Antibody Mutations at the Interface with a DUF1871 Protein

The starting design is an antibody Fv set against a mostly helical surface of its target, a DUF1871 family protein from Bacillaceae. All structures and binding effects described here come from computation rather than measurement.

Target sequence: MNTQQVNMAMAEVLRSWDPFQEGEDFYETEIADVLLAIRDIETASELAGKIQGIYEFSFEQQLAFDDCLNIAEQLCSIKGNESCTL

Starting design: VH: EVKLVESGGDLVKPGGSLKLSCAASGFNFSNFFMSWVRQTPDKRLEWVATILLNNNIKYYPDSVKGRFTISRDNAKNTLYLQIDSLKSEDTAIYFCARLRLSEGMQYWGQGTSVTVSS VL: DIVMTQSPATLSVTPGDRVSLSCRASQTIDDDLHWYQQKSHESPRLLIKFASELVSGIPSRFSGSGSGSDFTLSINSVEPEDVGVYYCQNQDFTLMTFGGGTKLEIK

The two are predicted to dock like this:
């Protein structure tokens, strides 16, 4: 199982997402928290809520749930059927 | 059944441009990474592009960077490769392949032939 | 870039022989190594993933071993249908490289 490559690809997706227009590399703490959370989450909808909570708490700004769901679905697709079922 | 079908290969002059297509069916296209791999006349295989799940994240080797552009249209289940400033070294059979990091490139198309000749 | 070196370039064998094909990476790649078979006029076919994992539907006479930088594809009893070219490939999704191939022929 190439867990390291999967985590690197998910991190690339998260790094390419700049919901608050802060610029590159601004979200590394939030990215780490999302990568930990995805291990225990079974649905894209649940992951979207977690992403929303992590980012909103850090930046004290609102995020649309649908934007978080789009990211969550991408992460679930990269992780595959082993841990995240849509 | 997973199926990948390349098209758009042609005979072209050096300096020209060409756009290859890869039609995907039998799987949820938007859930998979996609790659282009070419096979030169000496039978060597060379990876030339990978695209992740949408058009935001793309990778190329230095040998083609700046001339090749991979893209995808997930609504049409189609992968593309734009090849600009064609060189004789680009003469090859171009394959598209489905990529999943836990599986490798398990499914390949039949290839489309590109010949760059004066 | 990681260079993948395969040897021998050509291997001529008799059906029933046990054969081994070598692939060497220019630096450690752990077990991020795949083996492909390409028969004449066909697309490559994935045989072995992650150095040693046999892909579903591939005959059990094929096996892979090695880690780090030295890898071996083995066929424990070659059959005539095994004629083709065998490629190793390093999987780094940001920069993938193939070996030059080993051509397997039947006498």
């Amino acid at each position: 199982m190439n867990t390291q490559q999967v985590n690197m690809a998910m991190a690339e997706v998260l790094r390419s997402w700049d919901p608050f227009q802060e610029g590159e590399d601004f979200y590394e703490t939030e990215i780490a928290d999302v990568l930990l959370a995805i291990r225990d989450i079974e649905t894209a909808s649940e992951l979207a809520g977690k992403i929303q909570g992590i980012y909103e708490f850090s930046f004290e700004q609102q995020l649309a749930f649908d934007d978080c769901l789009n990211i969550a679905e991408q992460l679930c697709s990269i992780k595959g059927n082993e841990s995240c079922t849509l | 059944e997973v199926k990948l079908v390349e098209s758009g290969g042609d005979l072209v002059k050096p300096g020209g441009s060409l756009k290859l297509s890869c039609a995907a069916s039998g799987f949820n296209f938007s859930n998979f990474f996609m790659s282009w791999v070419r096979q030169t006349p000496d039978k060597r295989l060379e990876w030339v592009a990978t695209i992740l799940l949408n058009n935001n994240i793309k990778y190329y080797p230095d040998s083609v960077k700046g001339r090749f552009t991979i893209s995808r249209d997930n609504a049409k289940n189609t992968l593309y490769l734009q090849i600009d400033s064609l060189k004789s070294e680009d003469t090859a059979i171009y394959f598209c392949a489905r990529l999943r990091l836990s599986e490798g490139m398990q499914y390949w198309g039949q290839g489309t032939s590109v010949t760059v000749s004066s | 870039d990681i260079v993948m070196t395969q040897s021998p370039a050509t291997l001529s064998v008799t059906p029933g022989d046990r054969v081994s094909l070598s692939c060497r990476a220019s630096q450690t790649i752990d077990d991020d190594l795949h083996w492909y078979q390409q028969k004449s006029h066909e697309s490559p076919r994935l045989l072995i993933k992650f150095a040693s994992e046999l892909v579903s539907g591939i005959p059990s006479r094929f096996s892979g071993s090695g880690s780090g930088s030295d890898f071996t594809l083995s066929i424990n009893s070659v059959e005539p249908e095994d004629v083709g070219v065998y490629y190793c490939q390093n999987q780094d999704f940001t920069l993938m490289t193939f070996g030059g191939g080993t051509k397997l022929e039947i006498k």

HC and LC mark the antibody's heavy and light chains, each numbered sequentially. HC F33 and L53 meet at target I78, while HC N31, N54 and Y59 hydrogen-bond to target S77, Q74 and E12, respectively. Nearer the target's N terminus, HC L101 lies against target Q5 and V6, and LC F93 covers target Q5, M8 and A9. Each variant is compared with the parent sequence, meaning the best design so far.

1. Problem: HC Y59 hydrogen-bonds to target E12. LC F93 rests on target Q5, M8 and A9, with its backbone bonded to that glutamine. What follows from HC Y59->L and LC F93->I? Solution: The modelled interface deteriorates sharply, and no reliable pose emerges. Smaller aliphatic side chains may fail to replace the rings' broad surfaces, though either mutation could be responsible.

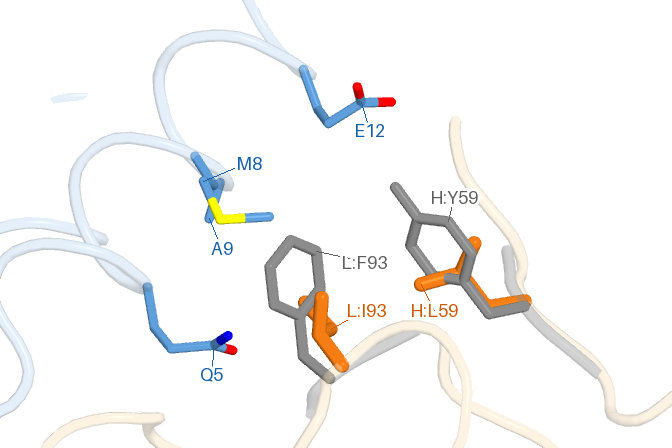
LC F93->I and HC Y59->L are overlaid on the parent pose, with old side chains gray, new ones orange, and target Q5, M8, A9 and E12 blue. Throughout, dashed lines are the polar contacts of just the one model drawn; the text goes by what most predictions agree on, which may be fewer bonds.

2. Problem: HC L53 contacts target Q74 and I78, and HC S102 contacts target M1. How do HC L53->P and S102->T fare? Solution: The variant is predicted to bind more weakly. Proline keeps only target Q74, threonine makes just glancing contacts, and HC L101 leaves target Q5. Lost hydrophobic cover over target I78 is one plausible cause.

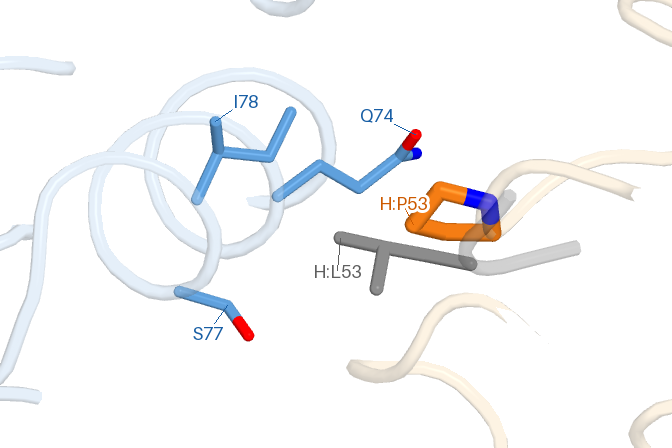
HC L53->P is shown with target Q74, S77 and I78.

3. Problem: HC N31 hydrogen-bonds to target S77, and HC L101 sits against target Q5 and V6. What do HC N31->E and L101->Y do? Solution: The modelled interaction gets much weaker, leaving the antibody's placement uncertain. Tyrosine may be too bulky for the leucine's site, but the added negative charge could also matter.

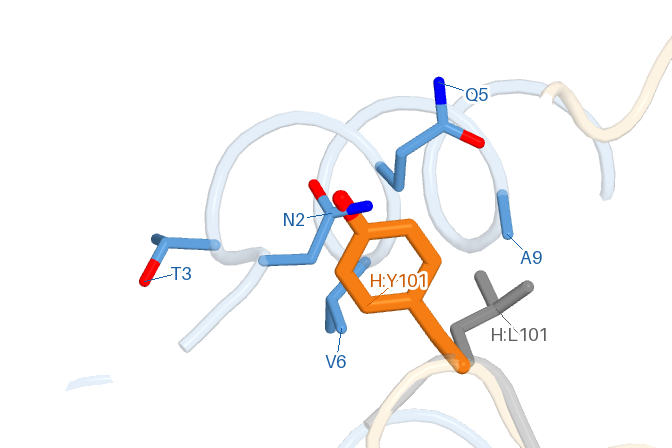
HC L101->Y is overlaid on the parent pose near target Q5, V6 and A9.

4. Problem: HC S102 touches target M1, while LC D32 touches and hydrogen-bonds to target N2. What happens with HC S102->W and LC D32->Y? Solution: Predicted binding is far weaker, with no dependable structure to inspect. Two large rings in place of small polar groups may crowd the target's N terminus.

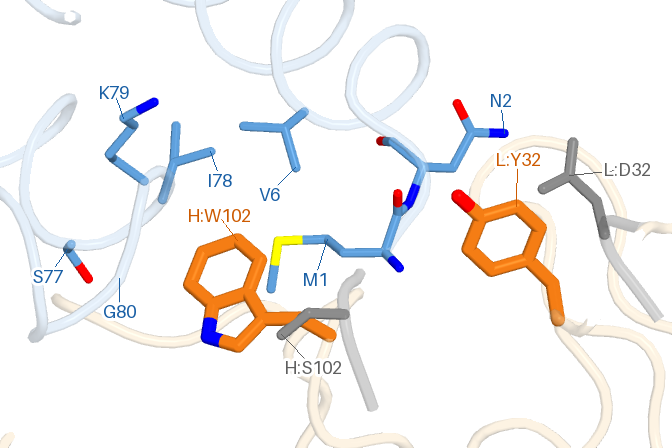
HC S102->W and LC D32->Y appear with target M1, N2, V6 and I78.

5. Problem: LC Q91 grazes target Q5, and LC F93 spans target Q5, M8 and A9. What is the effect of LC Q91->S with F93->W? Solution: The modelled interface deteriorates greatly. New contacts cannot be assigned, but tryptophan's double ring may fit poorly where phenylalanine lies against the helix.

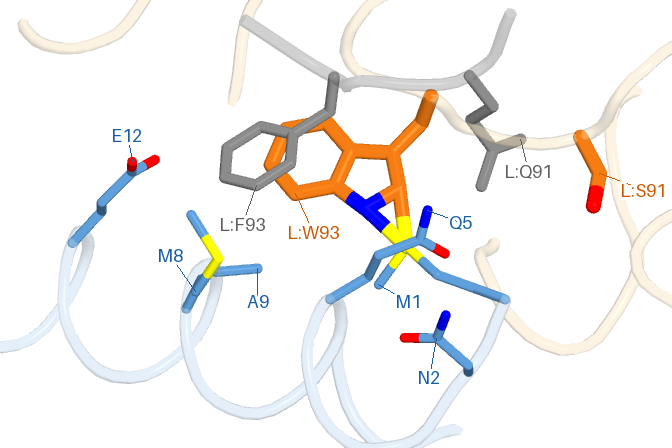
LC F93->W and Q91->S appear with target Q5, M8, A9 and E12.

6. Problem: HC N54 and Y59 hydrogen-bond to target Q74 and E12, respectively. How does the design respond to HC N54->I and Y59->N? Solution: It is predicted to bind much more weakly and has no convincing pose. Isoleucine's side chain cannot hydrogen-bond, and asparagine lacks tyrosine's reach and ring, so either change could contribute.

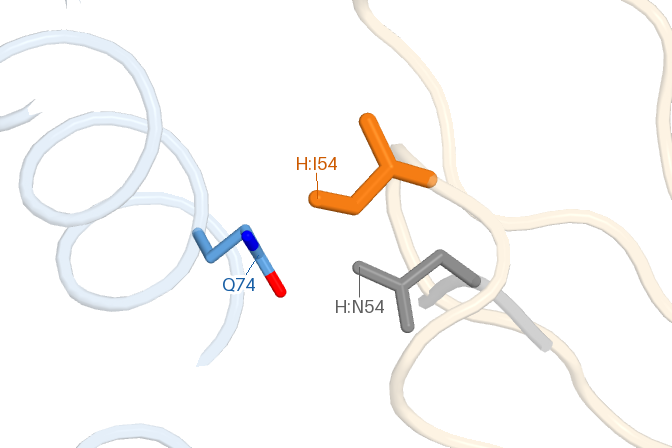
HC N54->I is shown with target Q74.

7. Problem: HC F33 lies on target A9 and I78, and HC Y59 bonds to target E12. What comes of HC F33->W and Y59->W? Solution: The modelled interaction gets far weaker. Both tryptophans touch target V13, and HC W59 hydrogen-bonds to target S16, but the antibody shifts. HC N31 loses target S77 and HC L53 loses target I78, suggesting that the extra bulk displaces neighbouring contacts.

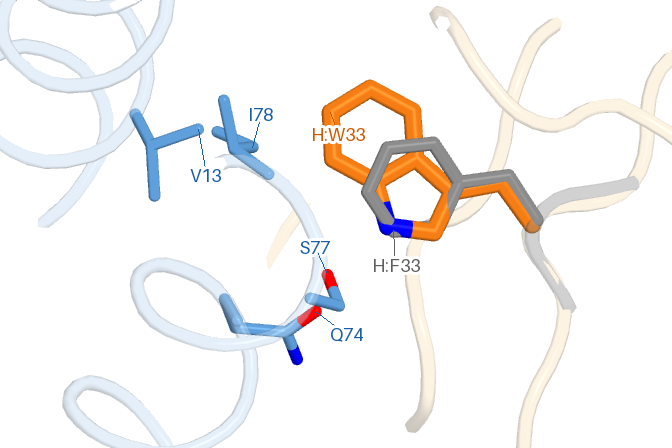
HC F33->W is shown near target V13, Q74, S77 and I78, with the parent overlaid on the new pose.

8. Problem: HC N31 touches and hydrogen-bonds to target S77, while HC I57 contacts target E12, V13 and S16. What do HC N31->L and I57->V bring? Solution: The modelled interface improves, and both mutations enter the parent sequence. Leucine rests against target Q74 and S77, bonding to the serine through its backbone, while valine keeps only target E12. HC L52 gains target V13, HC N54 switches its hydrogen bond from target Q74 to S16, and HC Y59 loses its bond to target E12. Leucine's broader packing may help, although so much rearrangement obscures the cause.

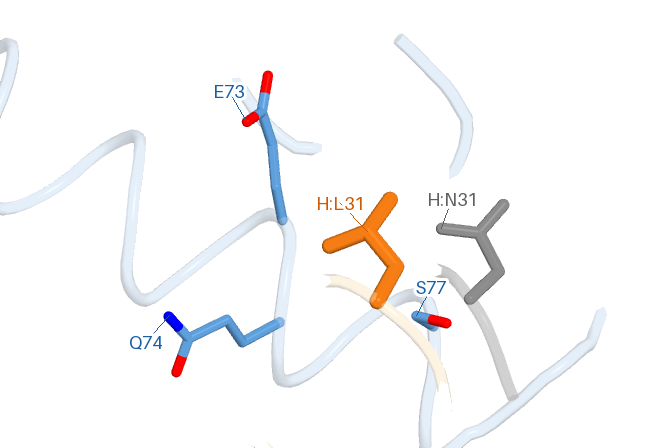
HC N31->L appears with target E73, Q74 and S77.

9. Problem: HC F32 has no consistent target contact, and HC S102 now only brushes target M1. What results from HC F32->H and S102->T? Solution: This variant is predicted to bind more tightly and becomes the parent sequence. Threonine settles against target M1, whose backbone gains a hydrogen bond from LC D31. Histidine finds no lasting partner, so contacts do not explain any part it plays. Threonine's extra methyl may help, but only in context, since the same mutation accompanies a setback in variant 2.

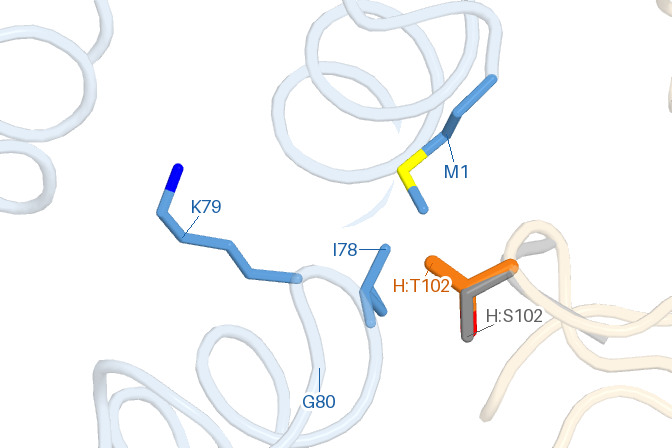
HC S102->T is shown with target M1, I78, K79 and G80.

10. Problem: LC D92 skims target Q5, and LC F93 covers target Q5, M8 and A9. How do LC D92->H and F93->W affect the model? Solution: The modelled interaction becomes much weaker, and the pose is unresolved. Tryptophan is the feature shared with variant 5, which casts suspicion on its size without clearing histidine.

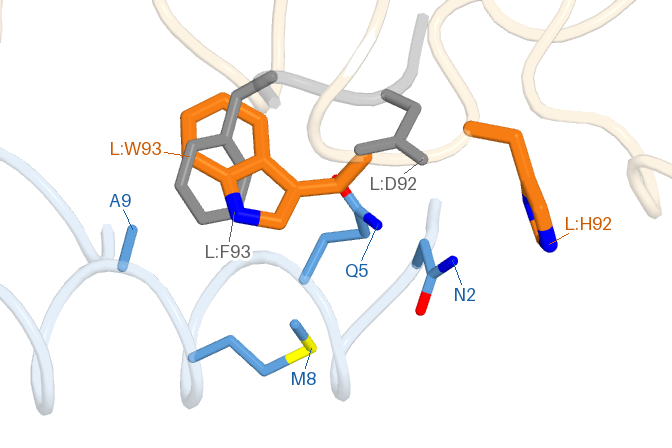
LC F93->W and D92->H are overlaid on the parent pose near target N2, Q5, M8 and A9.

11. Problem: LC F50 lies against target M1, and LC F93 against target Q5, M8 and A9. What about LC F50->L with F93->W? Solution: Far weaker binding is predicted, without a trustworthy pose. Tryptophan has now fared badly with three different partners, strengthening the inference that it fits poorly. Removing the ring beside target M1 may add to the cost.

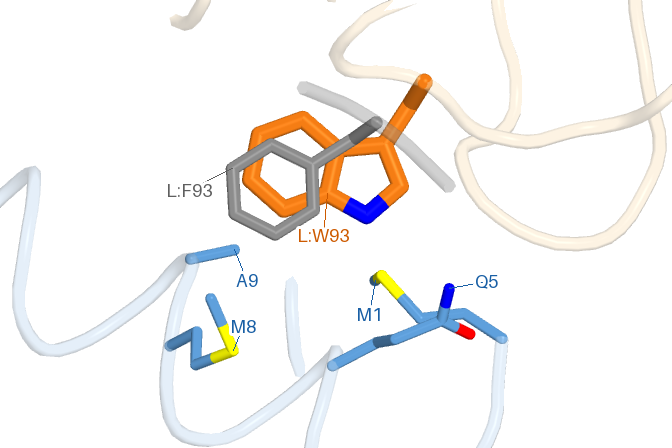
LC F93->W appears with target M1, Q5, M8 and A9.

12. Problem: HC V57 lightly contacts target E12 and S16, and HC L101 rests on target V6. What follows HC V57->D and L101->F? Solution: The modelled interface deteriorates severely, and its contacts cannot be read reliably. Aspartate may repel target E12, while phenylalanine may crowd a site shaped for leucine.

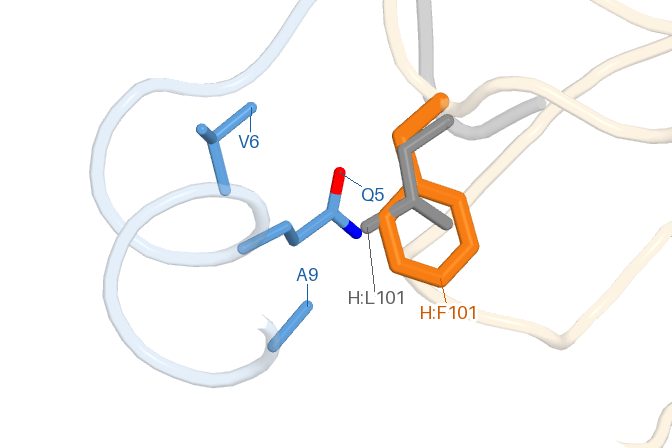
HC L101->F is shown with target Q5, V6 and A9.

13. Problem: HC N54 hydrogen-bonds to target S16. LC F93 contacts target Q5, M8 and A9, with a backbone bond to the glutamine. How do HC N54->S and LC F93->Y compare? Solution: Predicted binding is about unchanged, and the parent sequence stays. Serine has no stable contact. Tyrosine lies on target Q5 and A9 and bonds to the alanine's backbone, while LC Q91 now supplies a backbone bond to target Q5. A single ring seems to fit, with gains perhaps offsetting losses.

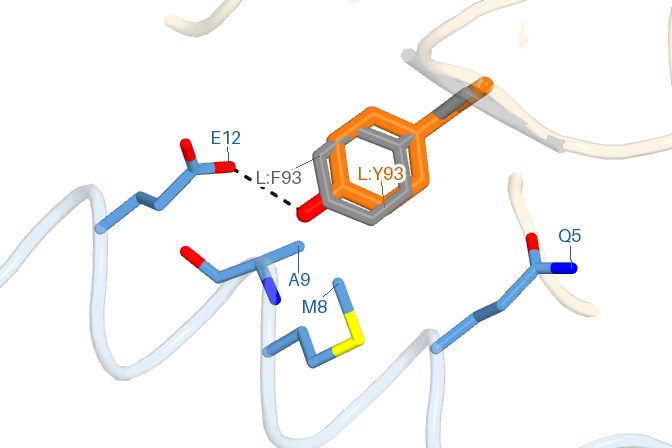
LC F93->Y appears with target Q5, M8, A9 and E12.

14. Problem: HC T102 sits against target M1, and LC D92 grazes target Q5. What do HC T102->L and LC D92->Q produce? Solution: The modelled interaction gets weaker. Leucine reaches target M1 and V6, and glutamine remains peripheral. However, HC L101 loses target V6, LC D31 loses its bond to target M1, and LC D32 no longer lies against target N2. The larger leucine may gain contact at its neighbours' expense.

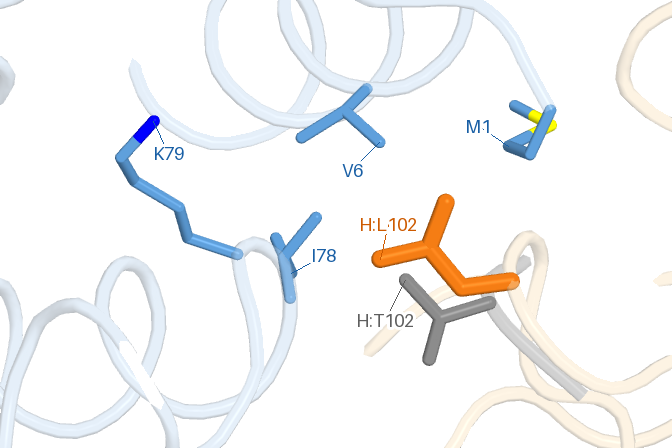
HC T102->L is shown with target M1, V6, I78 and K79.

15. Problem: HC L101 contacts target V6, and LC F50 contacts target M1. Where do HC L101->T and LC F50->Y lead? Solution: The variant is predicted to bind far more weakly, with no well-defined placement. Both mutations add hydroxyls where the parent meets nonpolar side chains, and threonine also shortens the reach, so poorer hydrophobic packing is a reasonable guess.

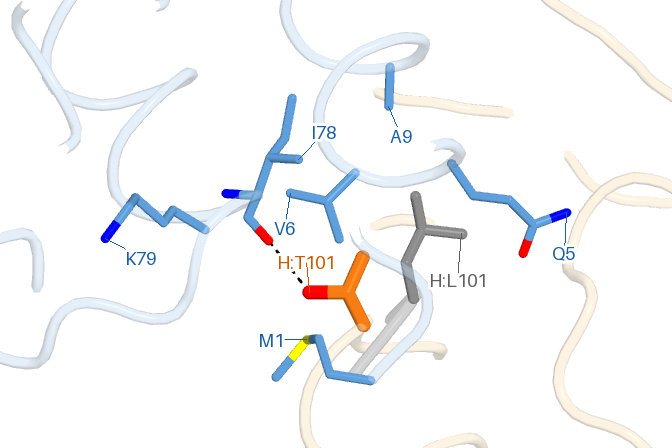
HC L101->T appears with target M1, Q5, V6 and A9.

16. Problem: HC L53 touches target V13, Q74 and I78, while HC N56 just reaches target S16. What happens with HC L53->F and N56->I? Solution: The modelled interaction gets stronger, and both mutations are kept. Phenylalanine retains leucine's partners, and isoleucine rests against target S16. HC Y59 regains its hydrogen bond to target E12 as HC N54 loses its bond to target S16. The new side chains may fill this surface more completely, although their contributions cannot be separated.

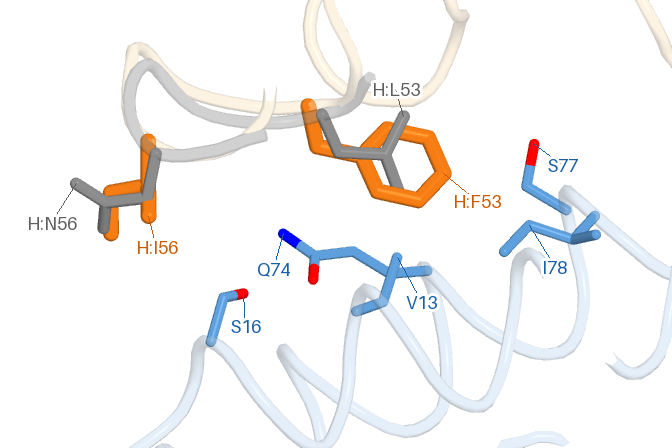
HC L53->F and N56->I are shown with target V13, S16, Q74 and I78.

Variant 16 is the best design overall, with a confidently modelled interface and much tighter predicted binding than the start. It carries HC N31->L, F32->H, L53->F, N56->I, I57->V and S102->T, with the LC unchanged.

Final design: VH: EVKLVESGGDLVKPGGSLKLSCAASGFNFSLHFMSWVRQTPDKRLEWVATILFNNIVKYYPDSVKGRFTISRDNAKNTLYLQIDSLKSEDTAIYFCARLRLTEGMQYWGQGTSVTVSS VL: DIVMTQSPATLSVTPGDRVSLSCRASQTIDDDLHWYQQKSHESPRLLIKFASELVSGIPSRFSGSGSGSDFTLSINSVEPEDVGVYYCQNQDFTLMTFGGGTKLEIK

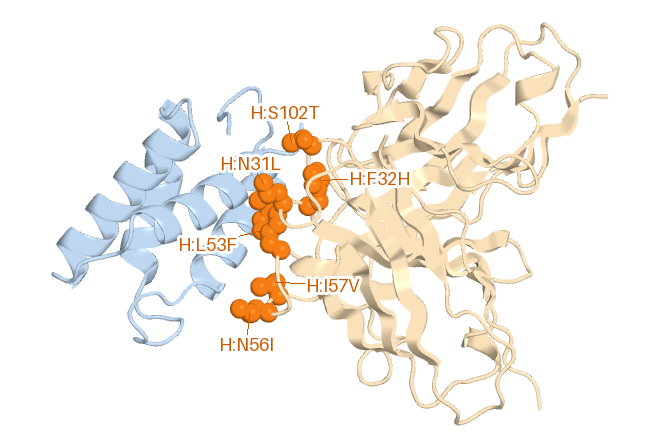
The final complex shows the target in pale blue, the antibody in pale orange, and side chains that differ from the start as orange spheres.

The predictions favor well-fitted hydrophobic side chains on this target's helices. These are HC F53 over target V13, Q74 and I78, HC F33 on target A9 and I78, HC L31 along target E73 and Q74, and HC I56 against target S16. Toward the N terminus, they favor HC L101 on target Q5 and V6, LC F50 beside target M1 and N2, and a single aromatic ring at LC 93 over target Q5 and A9. A small residue such as threonine appears to suit HC 102.

Hydrogen bonds complete the modelled fit. HC Y59 reaches target E12, the HC L31 backbone bonds to target S77, and HC R100 and LC D31 engage the backbones of target S77 and M1, respectively.

The predictions disfavor variants with tryptophan at HC 33, 59 or 102 or LC 93, proline at HC 53, or any tested replacement of HC L101, HC Y59 or LC F50. Because the mutations come in pairs, these cautions are firmest where they recur with different partners, as for tryptophan at LC 93 and replacements of HC L101 and Y59.